# A nanobody against a HEAT repeat protein, mutation by mutation

Let's begin with a glutamate. It sits on a helix of our target, a HEAT repeat domain-containing protein from Streptomyces, and a loop of our nanobody gathers around it. The structures and binding effects we discuss all come from computation, so take them as plausible guesses that have not been measured.

Here is the target: MTALDLVRIEAGLHDWAAIECGCSWGPNRYSAEHIPLELIRLLEGDPEELGTGWVENHARIQSNLMDPAVATASLALAALAGRPPVGVRQDLLYILGVLSAGEQEDIAGACLDVARQGVWLYYEELAAFETVGASAEAYELLAGMDEQAERLAAYHRVYRDRLPHDLR

And here is the starting nanobody: QLQLVESGGGLVQPGGSLRLSCAASGFDFELYIMAWVRQPHGKGLEYIATIDNFEGDKYYSDSVKGRFTISRDNAKNTLYLQMNSLKPEDTAMYYCARLFLKGGKLAFYKGQGTQVTVSS

Co-folded model of the target and the binder:
Amino acid sequence: MTALDLVRIEAGLHDWAAIECGCSWGPNRYSAEHIPLELIRLLEGDPEELGTGWVENHARIQSNLMDPAVATASLALAALAGRPPVGVRQDLLYILGVLSAGEQEDIAGACLDVARQGVWLYYEELAAFETVGASAEAYELLAGMDEQAERLAAYHRVYRDRLPHDLR
Amino acid sequence: QLQLVESGGGLVQPGGSLRLSCAASGFDFELYIMAWVRQPHGKGLEYIATIDNFEGDKYYSDSVKGRFTISRDNAKNTLYLQMNSLKPEDTAMYYCARLFLKGGKLAFYKGQGTQVTVSS
């Protein structure tokens, strides 16, 4: 699976052992290494859907972004670039969106900068329109990027009837 | 608690061979790109061999290509460097390194090193 290959390479580029996981509390200190390890484990199963459990309570707690968030966004983007099944892509797009919009503005901005590296993946979702869910997540991610406003408007004009009513 | 402990260095004649080992602990070894770097006395660090964490693809500097072989055993958390056809210019402190990117730039942690001396 290309997504798994890209994730393994990307995981080795981050110093996860030096990043404290959001699941640390009190005297219990955990490194963020379980984030890439869990994603690798999930992808080894050739899933149709990924879920968010490998991120929630680790890189993100509700709307709060934790120290692993930026590295986690890089993993999510690497997985997405590997063209996994549409259910997995929808979960990855959702994750990129929530990491880019959390309450810690510096961290959210850094996650959005990571997401910007994949804009053509998001436009591909709009054009291919494999499911409403994945297309809606891709649209919302692009809508959060001020520099994409003009191009996105052109794509929205062509594809608006494919999106949920609140995005039309 | 990251630890990288190099061993296997020593004194060897030109044309000889040595096998270096690096025992890794305090992190999940299989997750990371590993390397050997060396430092001749009074000189800077040189990246000489790298092995990735994916299919084990290997990269060598021109100075060692064809003579040195990097390998890893993820089950034993151990990195290796087989050094053949050793030359006096290979005399250096040899370090095991765990690579990562910091701010988009290549960085690493290294151990205490093991001395390799190639002398007649």

Numbering straight along each chain, with no antibody scheme, that glutamate is Glu33. It meets Asp28, Leu31 and Tyr32 of the binder's first loop. The second loop lies against the target's Asp5 and Arg8, and the third against its Leu13 and Asp15. Each variant is built on and compared with the reference, the best design so far, and its mutations are kept only if it does better.

## Tyr32His and Tyr109Phe

We start with two binder tyrosines. Tyr32, which hydrogen-bonds to target Glu33 and the backbone of Ala17, becomes histidine. Tyr109, which hydrogen-bonds to target Asp15, becomes phenylalanine.

Predicted binding is greatly reduced, and no reliable complex emerges. Histidine has a shorter reach and phenylalanine has no hydroxyl, so either could cost a hydrogen bond.

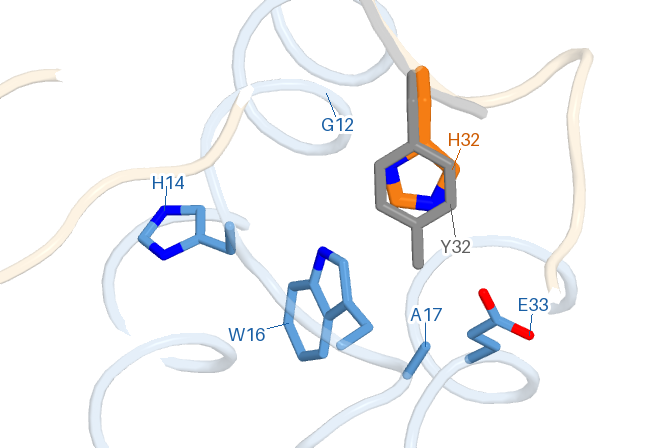
Tyr32His, laid onto the reference pose, with the old side chain gray, the new one orange, and target residues including Ala17 and Glu33 blue. Only one of the repeated predictions is pictured each time, with dashes for its possible hydrogen bonds; the text follows the consensus of the predictions, so the two can differ.

## Leu31Trp

The binder's Leu31 nestles against target Trp16, Glu33 and Pro36. Here it becomes tryptophan.

The modelled interaction gets much weaker, leaving the nanobody's position uncertain. The double ring is probably too bulky for this spot.

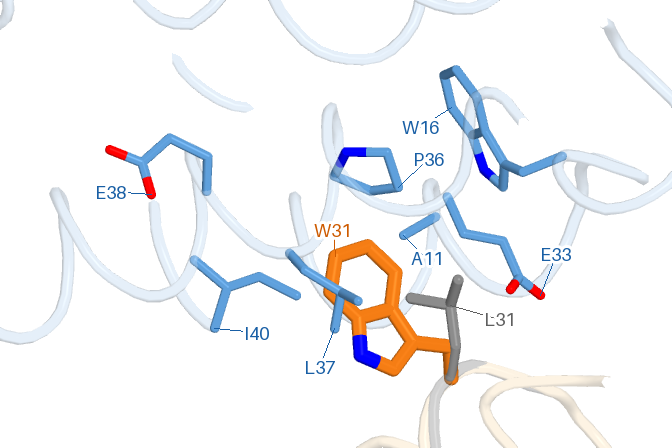
Leu31Trp, laid onto the reference pose, near target Trp16, Glu33 and Pro36.

## Phe27Val

In the same binder loop, Phe27 only grazes target Ala17 and Glu33. What happens with valine?

It is computed to be strongly unfavorable, with no dependable placement. Such slight contacts don't explain that; perhaps the ring supports the loop from within.

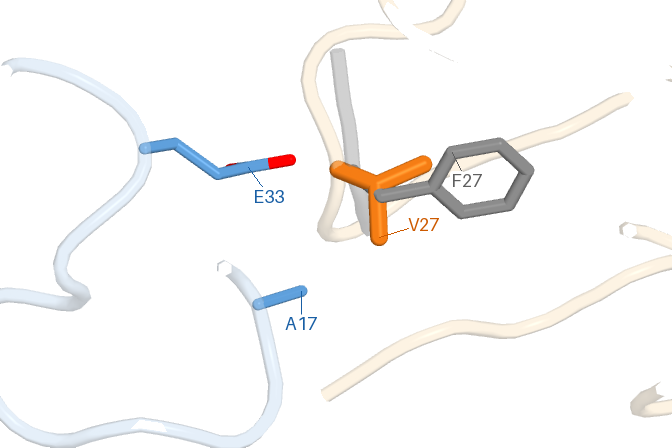
Phe27Val, with target Ala17 and Glu33.

## Tyr32Thr and Tyr109Phe

Now threonine replaces the binder's Tyr32, the link to target Ala17 and Glu33, while phenylalanine replaces Tyr109 beside target Asp15.

By the model, this variant is far less likely to bind, and its contacts can't be trusted. Threonine presumably cannot span the gap that tyrosine does, though we can't separate the two mutations.

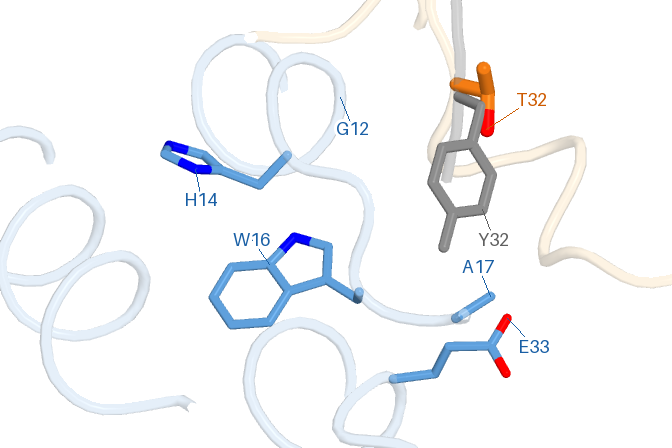
Tyr32Thr, near target Trp16, Ala17 and Glu33.

## Leu31Tyr and Tyr109His

The binder's Leu31, against target Trp16, Glu33 and Pro36, becomes tyrosine, and its Tyr109, bonded to target Asp15, becomes histidine.

The pair is predicted to weaken binding severely, and no clear arrangement remains. Crowding at position 31, lost reach at 109, or both could be responsible.

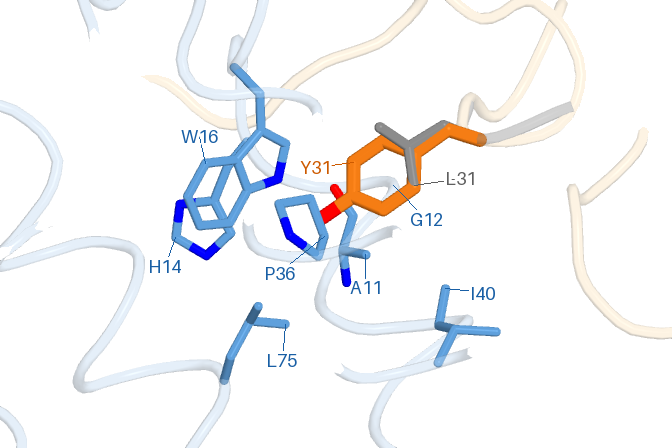
Leu31Tyr, laid onto the reference pose, near target Trp16, Pro36 and Ile40.

## Leu101Tyr

In the binder's third loop, Leu101 rests on target Leu13, and their backbones share a hydrogen bond. This variant puts tyrosine there.

Predicted binding falls sharply, without a convincing complex. Tyrosine could make the same backbone bond, but its larger side chain may keep the chains from lining up.

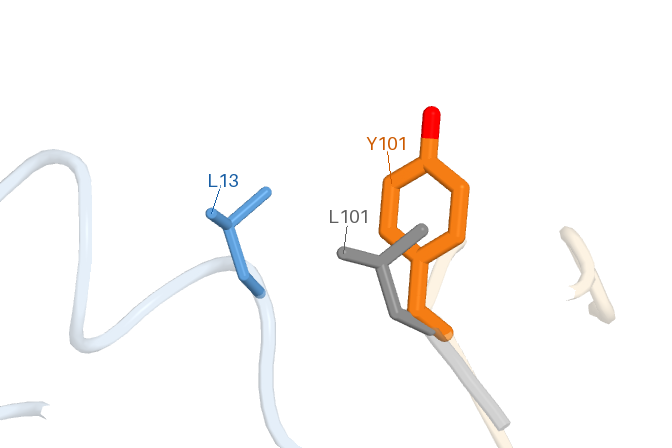
Leu101Tyr, with target Leu13.

## Leu31Val

Back at the binder's Leu31, valine offers target Trp16, Glu33 and Pro36 a smaller hydrophobic group.

The modelled interaction gets far weaker, and the binding geometry is unresolved. Valine likely falls short. Taken with tryptophan, this suggests that shape matters here as well as hydrophobicity.

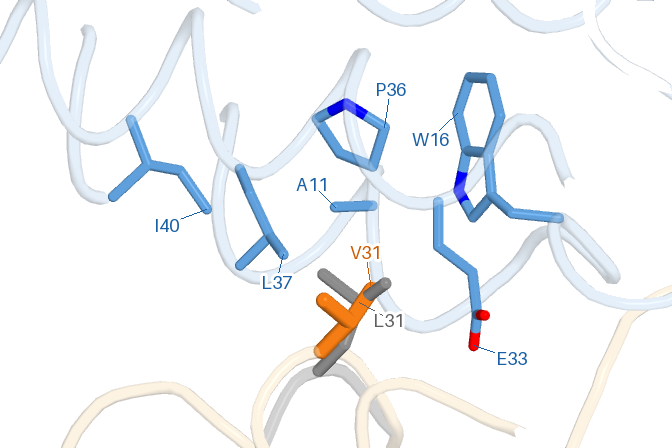
Leu31Val, near target Trp16, Glu33 and Pro36.

## Ile33Leu and Tyr109Lys

The binder's Ile33, which brushes target Gly12 and Leu13, becomes leucine. Its Tyr109, lying against target Asp15, becomes lysine.

Together they are computed to be highly unfavorable, with no settled placement. Lysine might pair with aspartate in principle, but a flexible chain may be a poor substitute for a ring-mounted hydroxyl. The leucine could also contribute.

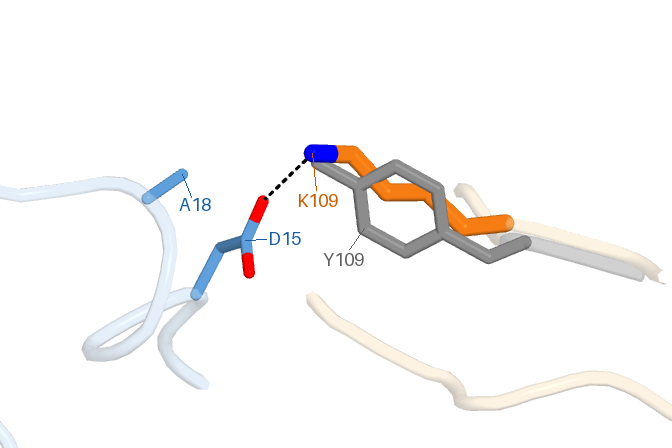
Tyr109Lys, with target Asp15 and Ala18.

## Leu101Asp and Tyr109Lys

Lysine again replaces the binder's Tyr109 at target Asp15, this time with aspartate replacing Leu101 at target Leu13.

Predicted binding is heavily reduced, and we have no reliable contacts to inspect. A charge against a hydrophobic leucine is probably costly, although its share of the loss is unknown.

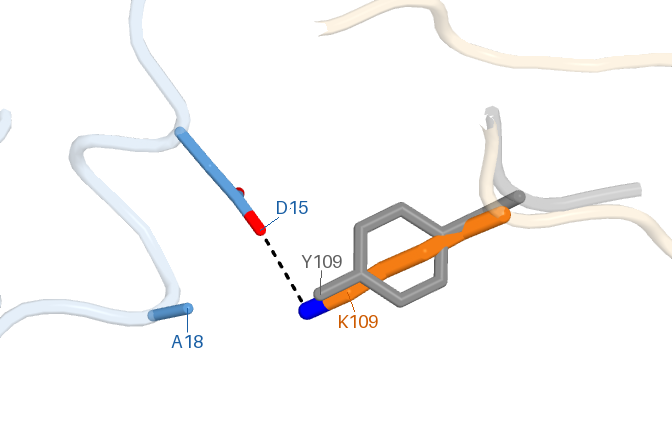
The Tyr109Lys mutation of this pair, beside target Asp15 and Ala18.

## Phe27Tyr

This variant adds just a hydroxyl to the binder's Phe27, at the fringe of target Ala17 and Glu33.

The model finds it much less likely to bind and cannot place it securely. The contacts offer no explanation, but a snugly buried ring might have no room for a polar addition.

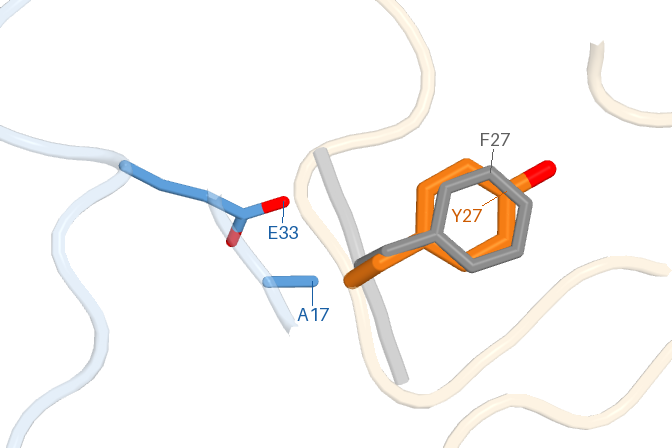
Phe27Tyr, with target Ala17 and Glu33.

## Phe27Glu

Now the same binder phenylalanine, lightly touching target Ala17 and Glu33, becomes glutamate.

This is predicted to weaken binding greatly, again without a trustworthy complex. Repulsion from Glu33 may play a part, but valine and tyrosine fare badly too, so the simpler inference is that the loop depends on phenylalanine's shape and nonpolar character.

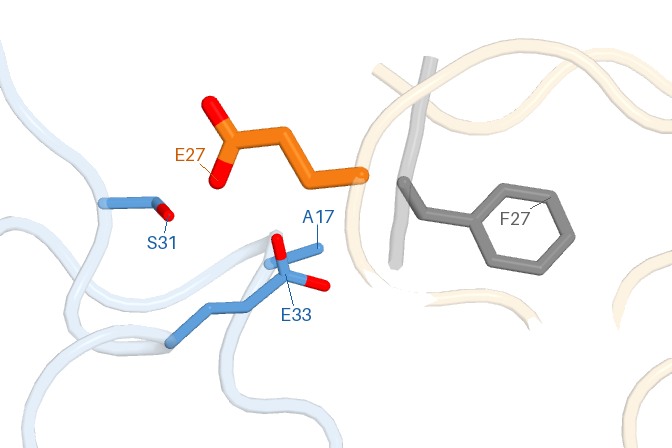
Phe27Glu, laid onto the reference pose, with target Ala17, Ser31 and Glu33.

## Asp28Thr

The binder's Asp28 lies against target Glu33 and Leu37. Its backbone hydrogen-bonds to Glu33, and the two acidic side chains sit close together. Here it becomes threonine.

The modelled interaction gets stronger, and this variant becomes the reference. Thr28 keeps the backbone bond and the Leu37 contact, and adds a hydrogen bond to Glu33. The gain likely comes from exchanging a repelling charge for a hydroxyl that can donate to the glutamate.

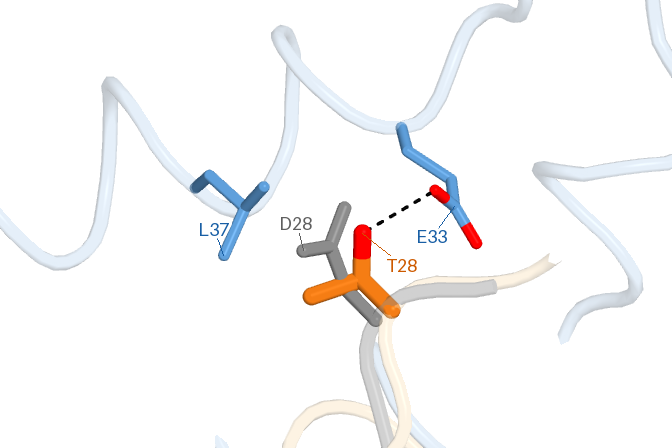
Asp28Thr, with target Glu33 and Leu37.

## Leu31Val alongside Thr28

With Thr28 in place, the binder's Leu31 leans on target Glu33 and Pro36. Let's look at valine in this setting.

Predicted binding is drastically reduced, with no well-defined complex. The neighboring threonine apparently cannot make up for valine's shorter reach.

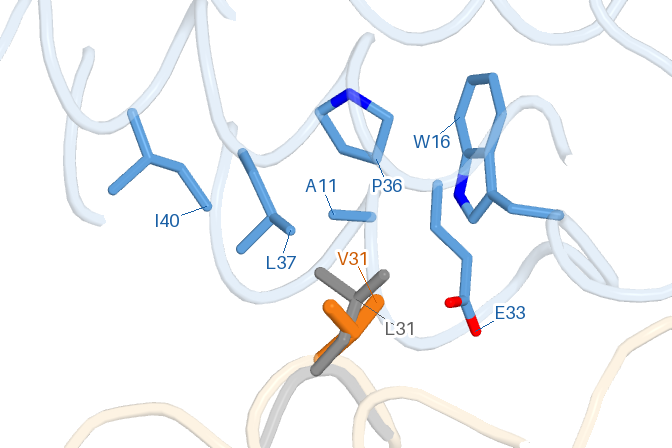
Leu31Val, with target residues including Glu33, Pro36 and Leu37.

## Tyr32Ala and Phe100His

Alanine replaces the binder's Tyr32, bonded to target Ala17 and Glu33, and histidine replaces its Phe100, which presses on target Asp15.

The combination is computed to be very unfavorable, and the nanobody's placement is unclear. Alanine can supply neither tyrosine's side-chain bonds nor its broad surface, which may explain the loss, though histidine could add to it.

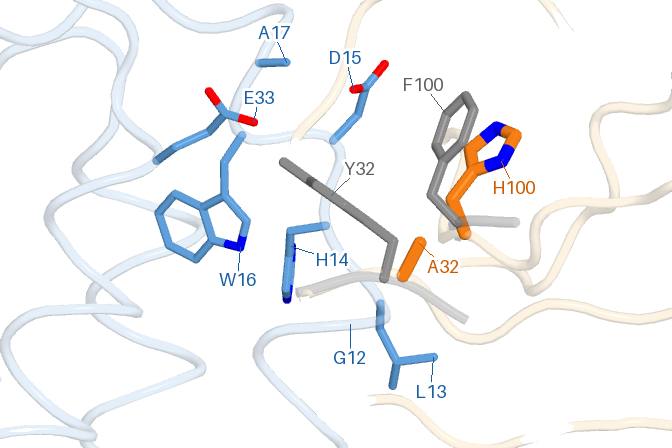
Tyr32Ala and Phe100His, near target Asp15, Ala17 and Glu33.

## Leu31Ile and Tyr32Ser

Two binder neighbors change together. Leu31, on target Glu33 and Pro36, becomes isoleucine, and Tyr32, bridging target Ala17 and Glu33, becomes serine.

The modelled interaction gets much weaker and yields no dependable structure. Isoleucine branches near the backbone, as valine does, and serine is short, so both may fit poorly.

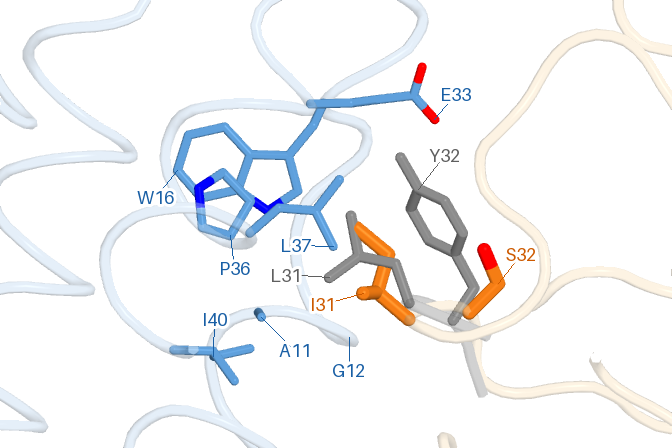
Leu31Ile and Tyr32Ser, near target Ala17, Glu33 and Pro36.

## Asp52Thr

Asp52, in the binder's second loop, makes no lasting contact with the target. It becomes threonine.

Predicted binding is improved, so Thr52 joins Thr28 in the reference. It has no regular target partner either, but the binder's nearby Phe54 trades contact with target Asp5 for Ile40. The loop may settle differently, or shedding a negative charge may suit this acidic target; direct contacts don't decide the matter.

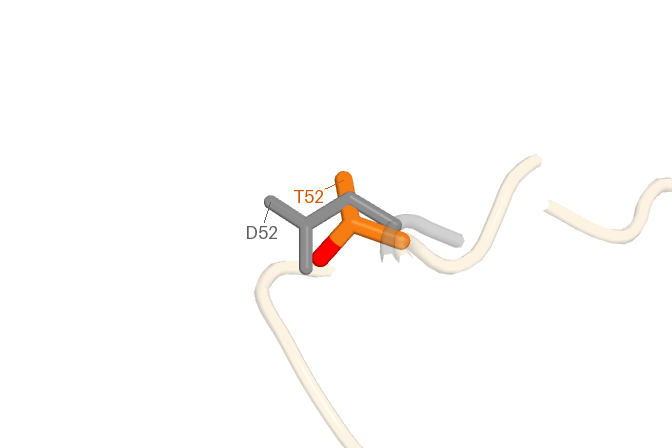
Asp52Thr, with no target residue close enough to be drawn.

## Ile33Asn and Gly56Asp

The binder's Ile33, now resting on target Gly12, becomes asparagine. Its Gly56, with no consistent target contact, becomes aspartate.

By the model, this variant is more likely to bind, and we carry both mutations forward. Asn33 only skims target Gly12 and Leu13, and Asp56 finds no stable partner on the target. Meanwhile, binder Phe54 leaves target Ile40 for Asp5 and Ile9. That repacking may be the benefit, but neither mutation can take the credit alone.

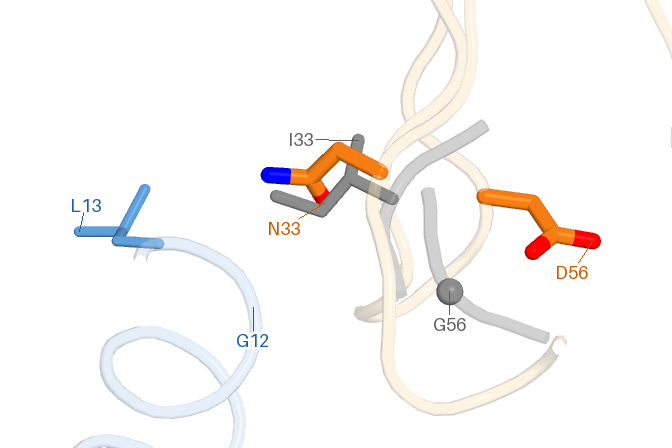
Ile33Asn and Gly56Asp, with target Gly12 and Leu13.

## Tyr32Ser and Phe108Leu

Serine replaces the binder's Tyr32, still bonded to target Ala17 and Glu33. Leucine replaces its Phe108, which has no persistent target contact.

The pair is predicted to weaken binding, so the reference stands. Neither new residue holds on to the target, although binder Leu31 gains contact with target Leu37, and binder Asn33 hydrogen-bonds to the backbone of target Gly12. These gains probably fail to replace the tyrosine's bridge, though Phe108Leu may matter too.

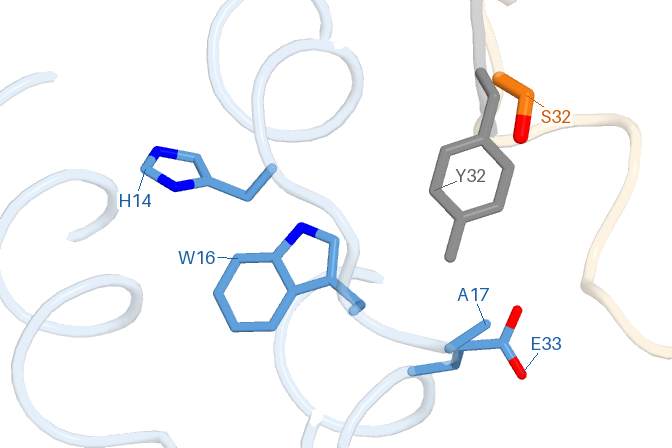
Tyr32Ser, with target His14, Trp16, Ala17 and Glu33.

## Asp28Thr, Ile33Asn, Asp52Thr and Gly56Asp together

The best design of the series carries these four mutations, and its predicted binding is greatly improved over the start.

Here is its sequence: QLQLVESGGGLVQPGGSLRLSCAASGFTFELYNMAWVRQPHGKGLEYIATITNFEDDKYYSDSVKGRFTISRDNAKNTLYLQMNSLKPEDTAMYYCARLFLKGGKLAFYKGQGTQVTVSS

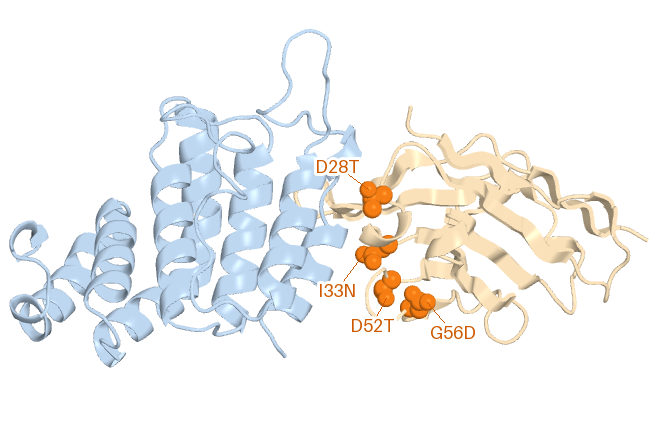
The whole final complex, with the target pale blue, the binder pale orange, and side chains that differ from the start as orange spheres.

So what does this target want? Around its Glu33, the predictions favor a neutral hydrogen-bond donor, threonine, at binder position 28, a leucine at 31 to meet target Pro36, and a tyrosine at 32 that also reaches the backbone of target Ala17. They favor phenylalanine at 27, probably as support for that loop.

At the target's Asp15, the preferred design has a salt bridge from binder Arg98, packing from Phe100 and a hydrogen bond from Tyr109. Binder Leu101 pairs with target Leu13, binder Asn53 bonds to the backbone of target Arg8, and the ring of binder Phe54 covers target Asp5, Arg8 and Ile9. Bear in mind that positions 32, 100 and 109 change only alongside other mutations, and 53, 54 and 98 never change.

The predictions argue against an acid beside the target's Glu33, a larger or smaller side chain in place of binder Leu31, and tyrosine in place of Leu101. They also favor keeping the binder's aromatic residues at and beside the interface, even one that hardly meets the target.